Student: The target is a DUF3630 domain-containing protein from Gammaproteobacteria: MSPITIQSITLVNNQITVLFDQHWFQENITTLRHLLLNNISSLCIKEMVIGADLENVRFQWLDTEFIVNFDYYSQSCWFETQGHDNLAETLALFNLLTQNNNNHV

The starting nanobody is: QVQLVETGGGLVQPGGSLRLSCTASGYTPSNYIDNWVRQAPGKGLEWLSGIDSTNGATYYVDSVKGRFTISRDNAKNTLYLQMNSLQPDDTAVYFCARIDLSGNKVEKLYWGQGTQVTVSS

In silico complex, binder last:
């Protein structure tokens, strides 16, 4: 089984979207979550919701709460903040995710 | 207190080039990320490019890779965006933004005033 890797991370319209390099299934979500979040220091998981079609994880980083969502039917993975437009917090997380994944130049 | 001042916007023809500058003054955080962001008429904000203060790593949205280059002159405390091969859909107000990551949180986001870039024949 080839490991799933991150193909791209983008930020458009205040939403961070992650594309993985292969099709993934609901049983992969724990692995994908670890791939995205394992190297983020001071991250605190607050809640995990496991539904039939959608899984999300609410976590705190830099005194800001975020949600990462996985929808395996649409093959979608995206981050959002709780509350109104938090562009600064979203930009900070986006840059960290980009650094941790493949940004060494 | 950080102030960001942008220059270099203007009117260009399709295929043309512009270089945007963003000069920071005041306090300089030990850890920050500088970013270029734009807003086209009637649209939301779109992140374009970023540069990390600690290691100089640069990042781009796919739509501008190969056309836009972010750089930074630390001696002048100035962030640049070189924009080549401009097209009409690059028309937008361009902002620089600095994210201060001091302490265990996002301390502050600083914005420039924005500079208009118009690509039209």
């Amino acid at each position: 089984m080839s490991p799933i890797t991150i193909q791209s991370i983008t930020l458009v319209n205040n939403q961070i979207t992650v594309l993985f390099d292969q099709h993934w299934f609901q049983e992969n979500i724990t692995t994908l979550r670890h791939l995205l979040l394992n190297n983020i220091s001071s991250l605190c998981i607050k809640e995990m919701v496991i539904g039939a079609d959608l899984e999300n994880v609410r976590f705190q980083w830099l005194d800001t709460e975020f949600i990462v969502n996985f929808d395996y039917y649409s093959q979608s993975c995206w981050f959002e903040t709780q509350g109104h437009d938090n562009l600064a917090e979203t930009l900070a997380l986006f840059n960290l995710l980009t650094q941790n994944n493949n940004n060494h130049v | 207190q950080v102030q960001l001042v942008e220059t270099g916007g203007g009117l260009v023809q399709p295929g043309g080039s512009l270089r945007l500058s963003c000069t920071a003054s005041g306090y300089t955080p030990s850890n920050y990320i500088d970013n270029w962001v734009r807003q086209a008429p009637g649209k939301g904000l779109e992140w374009l490019s970023g540069i990390d203060s600690t290691n100089g790593a640069t990042y781009y949205v796919d739509s501008v890779k190969g056309r836009f280059t972010i750089s930074r002159d630390n001696a002048k405390n100035t962030l640049y965006l070189q924009m080549n091969s401009l097209q009409p859909d690059d028309t937008a107000v361009y902002f620089c933004a600095r994210i201060d990551l001091s302490g265990n949180k996002v301390e502050k986001l600083y914005w420039g005033q924005g500079t208009q870039v118009t690509v039209s024949s």

Tutor: All structures and binding changes here are computed predictions, not measurements.

Student: After N35Y+L109V, how well does the nanobody bind?

Tutor: Less well than before, the predictions suggest. In the parent, N35 hydrogen-bonds to target N95 and L109 rests against target A88. The candidate has no reliable pose, but bulky tyrosine may disrupt that bond, and valine may fall short.

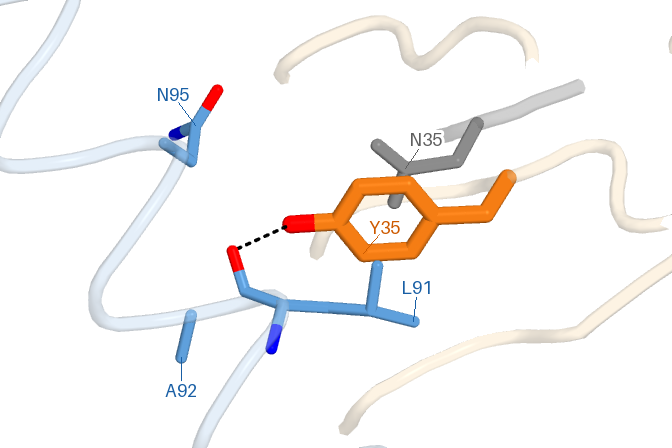
N35Y near target L91, A92 and N95, with the old side chain gray, the new one orange and target residues blue. Each close-up shows one of several predicted models, with close polar atoms joined by dashes; the discussion ignores those that don't recur across predictions.

Student: Should I prioritize Y59F+K105L?

Tutor: No, predicted binding falls. The parent's Y59 only grazes target T98, Q99 and N103, and its K105 has no lasting contact. With the candidate's placement uncertain, contacts don't explain the drop.

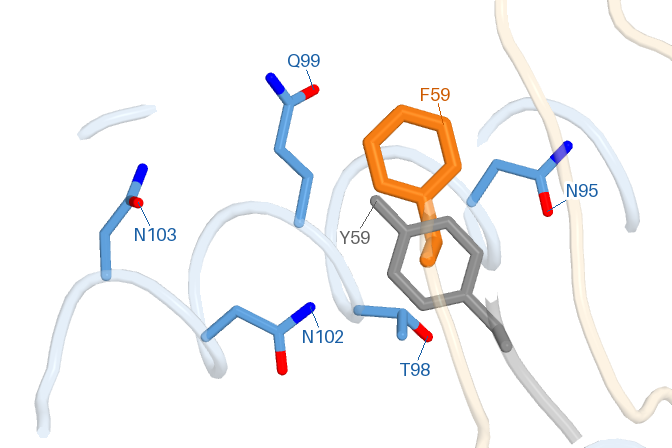
Y59F near target T98, Q99 and N103.

Student: Does I33T+I99M raise binding?

Tutor: No, it is predicted to lower it. The parent's I33 lies against target N95, and its I99 against target L91 and A92. The new contacts are unclear; polar threonine or longer methionine may fit less snugly.

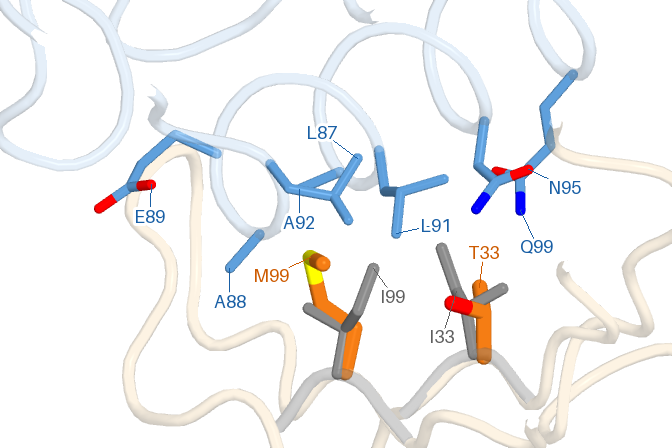
I33T+I99M laid onto the parent's pose, near target L91, A92 and N95.

Student: How does I33V+Y59L+L101N fare?

Tutor: It is predicted to bind less well, and no clear pose emerges. Of these binder positions, only I33 has a firm contact, with target N95, so trimming it may cost packing.

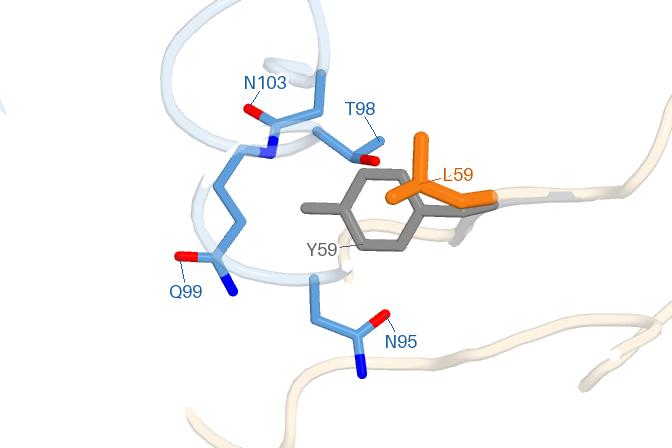
Y59L laid onto the parent's pose, near target T98, Q99 and N103.

Student: Is I33Q+D52T+K105W worth prioritizing?

Tutor: No, expected binding falls sharply. The parent's D52 hydrogen-bonds to target Q99. Threonine might lose that bond while glutamine disturbs packing against target N95, though the candidate can't be placed reliably.

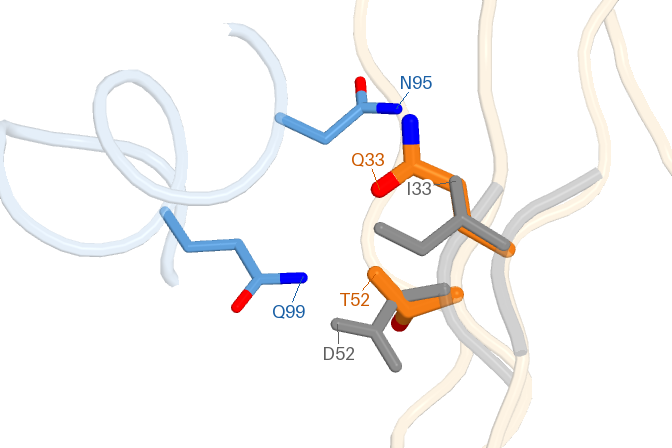
I33Q+D52T laid onto the parent's pose, near target N95 and Q99.

Student: Say whether I99W+K105Y+V106W raises binding.

Tutor: It doesn't; modelled binding drops. The parent's I99 and V106 both meet target A92, with V106 also against target L62. The new pose is uncertain, but tryptophans may crowd this patch.

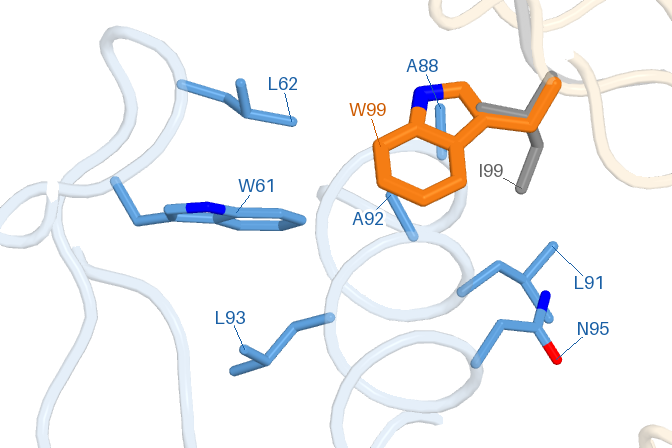
I99W laid onto the parent's pose, near target L62, L91 and A92.

Student: After D52I+L101I+N104G, how well does it bind?

Tutor: It is expected to bind less well, and has no dependable pose. Isoleucine's side chain can't reproduce D52's hydrogen bond to target Q99. The parent's L101 and N104 lack steady contacts, though glycine could loosen their CDR3 loop.

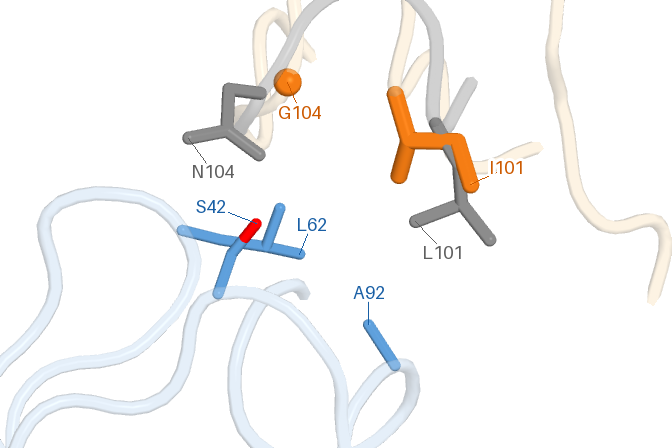
L101I+N104G near target S42, L62 and A92.

Student: Should I prioritize T58E+Y59D+I99V?

Tutor: Yes, predicted binding rises greatly, and this becomes the parent. Where I99 met target L91 and A92, the smaller V99 meets target A92 and N95, and binder W111 gains contact with target A88. Valine may let the nanobody settle better against the helix. Binder position 58 still has no steady contact, and D59 loses tyrosine's glancing ones, but either acidic replacement could contribute.

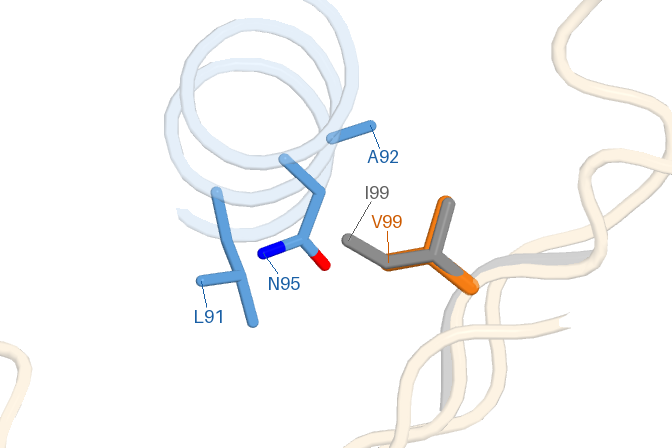
I99V near target L91, A92 and N95, with the old binder laid onto the new pose.

Student: Does D52I+V99G raise binding over this new parent?

Tutor: No, predicted binding drops steeply. The parent's D52 now only brushes target Q99. The candidate's pose is unresolved, but glycine has no side chain to replace valine against target A92 and N95.

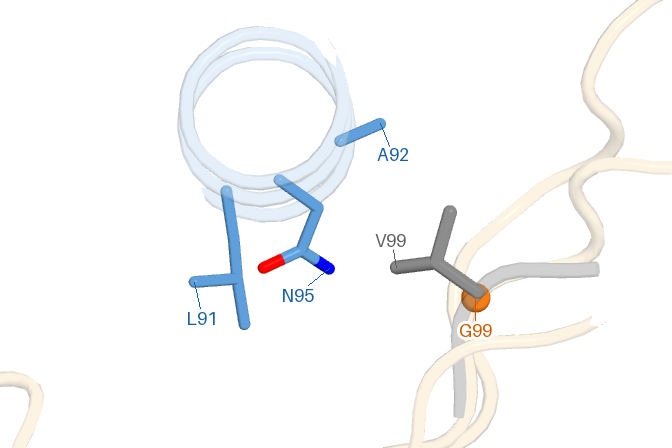
V99G near target L91, A92 and N95.

Student: How well does N31D+N35Q+L101T bind?

Tutor: Far less well, according to the predictions. The parent's N31 hydrogen-bonds to target Q99, its N35 bonds to target N95 while touching target L91, and its L101 skims target L96 and Q99. No trustworthy pose emerges; aspartate's charge or glutamine's extra length may upset those bonds.

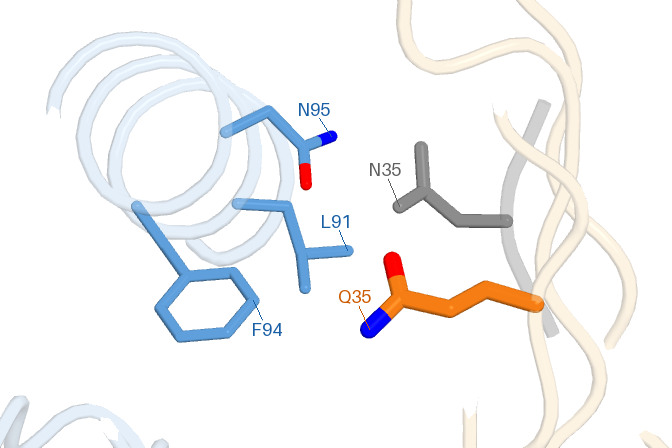
N35Q near target L91, F94 and N95.

Student: Should I33Q+L101R+V106I be a priority?

Tutor: No, modelled binding falls heavily. The parent's I33 sits against target N95, and its V106 against target W61 and A92. New contacts are uncertain, but added polarity, charge and bulk may suit this closely packed surface poorly.

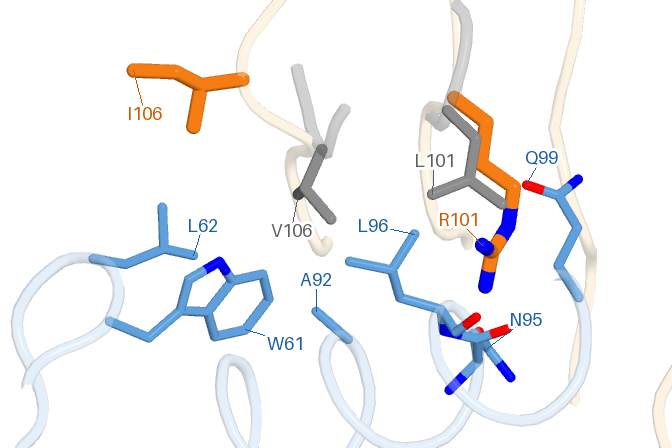
L101R+V106I laid onto the parent's pose, near target W61, A92, L96 and Q99.

Student: Say whether N31L+N35F raises binding.

Tutor: It doesn't; predicted binding is much lower. Binder L31 loses the hydrogen bond to target Q99, and F35 touches target L91 and N95 without asparagine's bond. The nanobody shifts: its D59 reaches target T98 and Q99 and its K65 bonds to target N102, but its V37 leaves target L91, and its G44 and L45 lose backbone bonds to target N13 and N14, respectively. The gains apparently don't compensate.

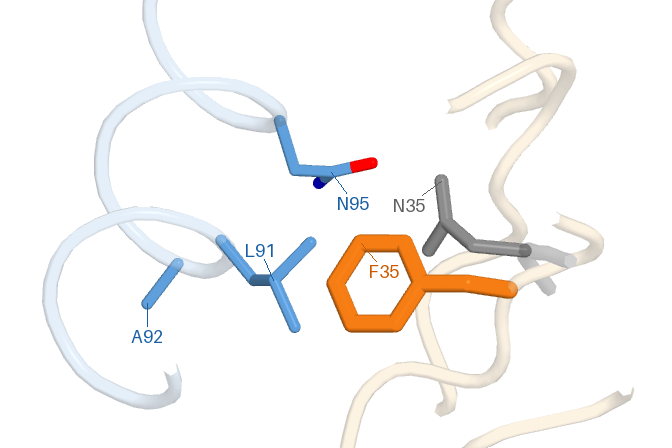
N35F near target L91, A92 and N95.

Student: After I33V+V99P+L101F, how well does it bind?

Tutor: It is predicted to bind far less well, which the contacts don't explain. Binder V33 and P99 keep their predecessors' partners, F101 presses against target N95 and L96, and binder L109 gains target E89. Proline might strain the loop's backbone.

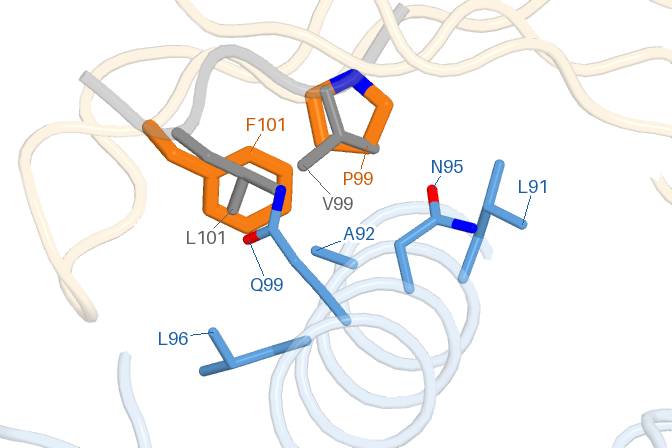
V99P+L101F near target A92, N95 and L96.

Student: Would you prioritize I33T+N35F?

Tutor: No, expected binding falls sharply, and the pose is unclear. Both parent residues meet target N95. Threonine offers less nonpolar surface, and phenylalanine's ring can't supply asparagine's hydrogen bond, so either could hurt.

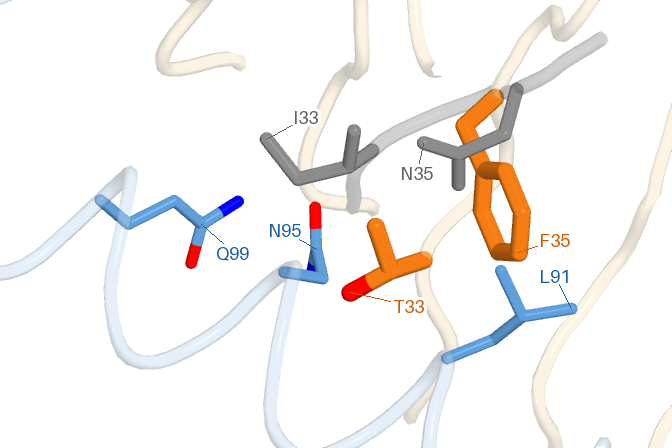
I33T+N35F near target L91, N95 and Q99.

Student: Does N31I+A97T+L109Y raise binding?

Tutor: No, it greatly lowers predicted binding. Binder T97 meets target L91 more firmly than alanine does, and Y109 keeps target A88 while trading target A92 for packing and a hydrogen bond with target E89. But binder I31 loses the bond to target Q99. That loss, or crowding, may outweigh the gains.

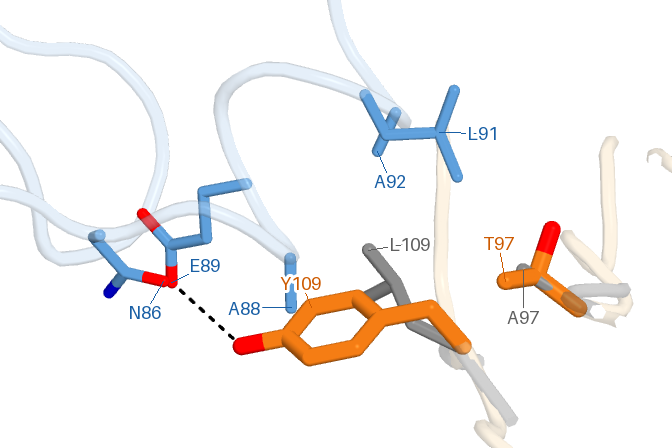
A97T+L109Y near target A88, E89 and L91.

Student: How does N35I+V99Y+V106F fare?

Tutor: It is expected to bind far less well. There is no reliable placement, but isoleucine removes the amide that bonds to target N95, and aromatic rings may overfill the valines' space around target A92.

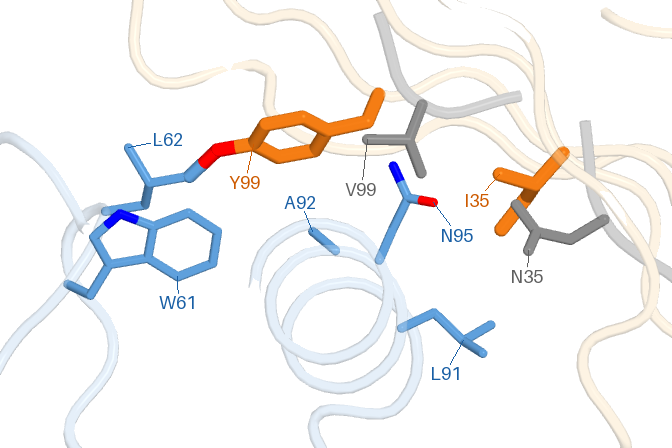
N35I+V99Y near target L91, A92 and N95.

Student: Should I prioritize N31D+D52G+L109T?

Tutor: No, computed binding falls steeply. The pose shifts, binder positions 31 and 52 lose touch with target Q99, and T109 keeps target A88 but loses target A92. The hold may weaken at both ends of the helix.

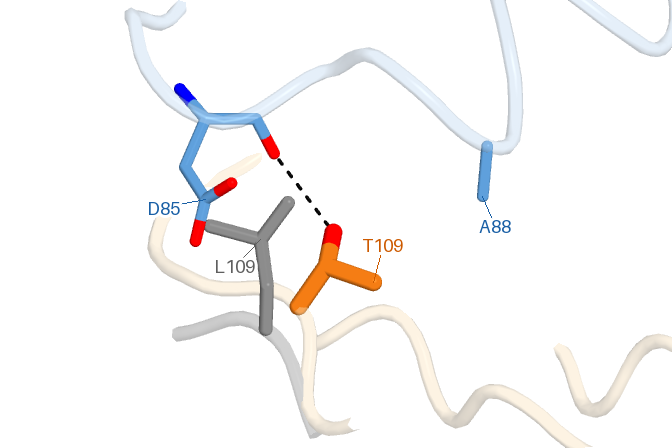
L109T near target D85 and A88, with the old binder laid onto the new pose.

Student: Say whether L101I+L109I raises binding.

Tutor: It is predicted to, and this becomes the parent. Binder I101 rests against target N95, where leucine only skimmed target L96 and Q99. Binder I109 keeps target A88 and A92 and adds target E89. The nanobody's N104 also gains a backbone hydrogen bond to target S41, and its W111 gains target L87. Isoleucine branches nearer the backbone, which may suit this helix, though neither replacement is tested alone.

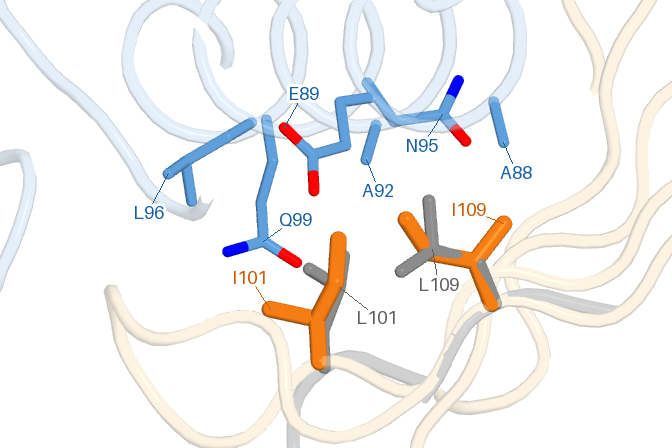
L101I+L109I near target A88, E89, A92 and N95.

Student: Which design is best overall?

Tutor: That one, carrying T58E+Y59D+I99V+L101I+L109I. It has a confidently modelled interface and is predicted to bind far better than the start: QVQLVETGGGLVQPGGSLRLSCTASGYTPSNYIDNWVRQAPGKGLEWLSGIDSTNGAEDYVDSVKGRFTISRDNAKNTLYLQMNSLQPDDTAVYFCARVDISGNKVEKIYWGQGTQVTVSS

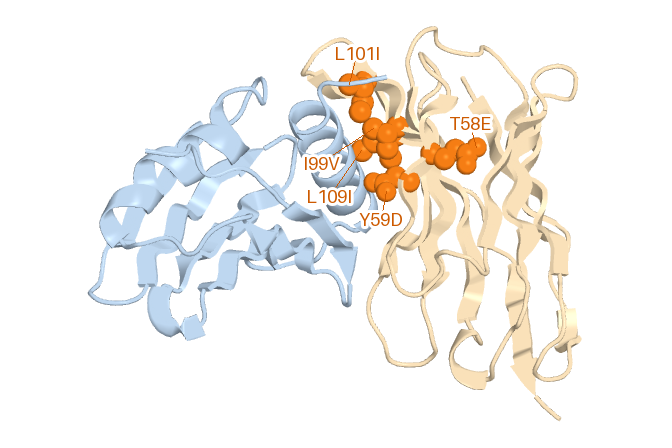
The whole final complex, with the target pale blue, the binder pale orange and side chains that differ from the start as orange spheres.

Student: What does this target want from a binder?

Tutor: The predictions favor compact, branched, nonpolar side chains along the target helix from A88 to N95: binder I33, V99, I101, V106 and I109, with V106 also meeting target W61. Among them, they favor a short amide, binder N35, hydrogen-bonded to target N95.

The framework's hydrophobic V37, L45, W47 and W111 cover target L87, L91 and F94, while the backbones of binder G44, L45 and W47 bond to the target's L11 to N14 stretch. Polar binder N104 bonds to target N39 and S41.

The predictions disfavor candidates that replace binder N31 or N35, shrink binder I33 or make it polar, put aromatics at binder positions 99, 106 or 109, or put glycine or proline at 99. These replacements all come in combinations, so each preference is an inference, but close fit with preserved hydrogen bonds appears to matter more than added bulk.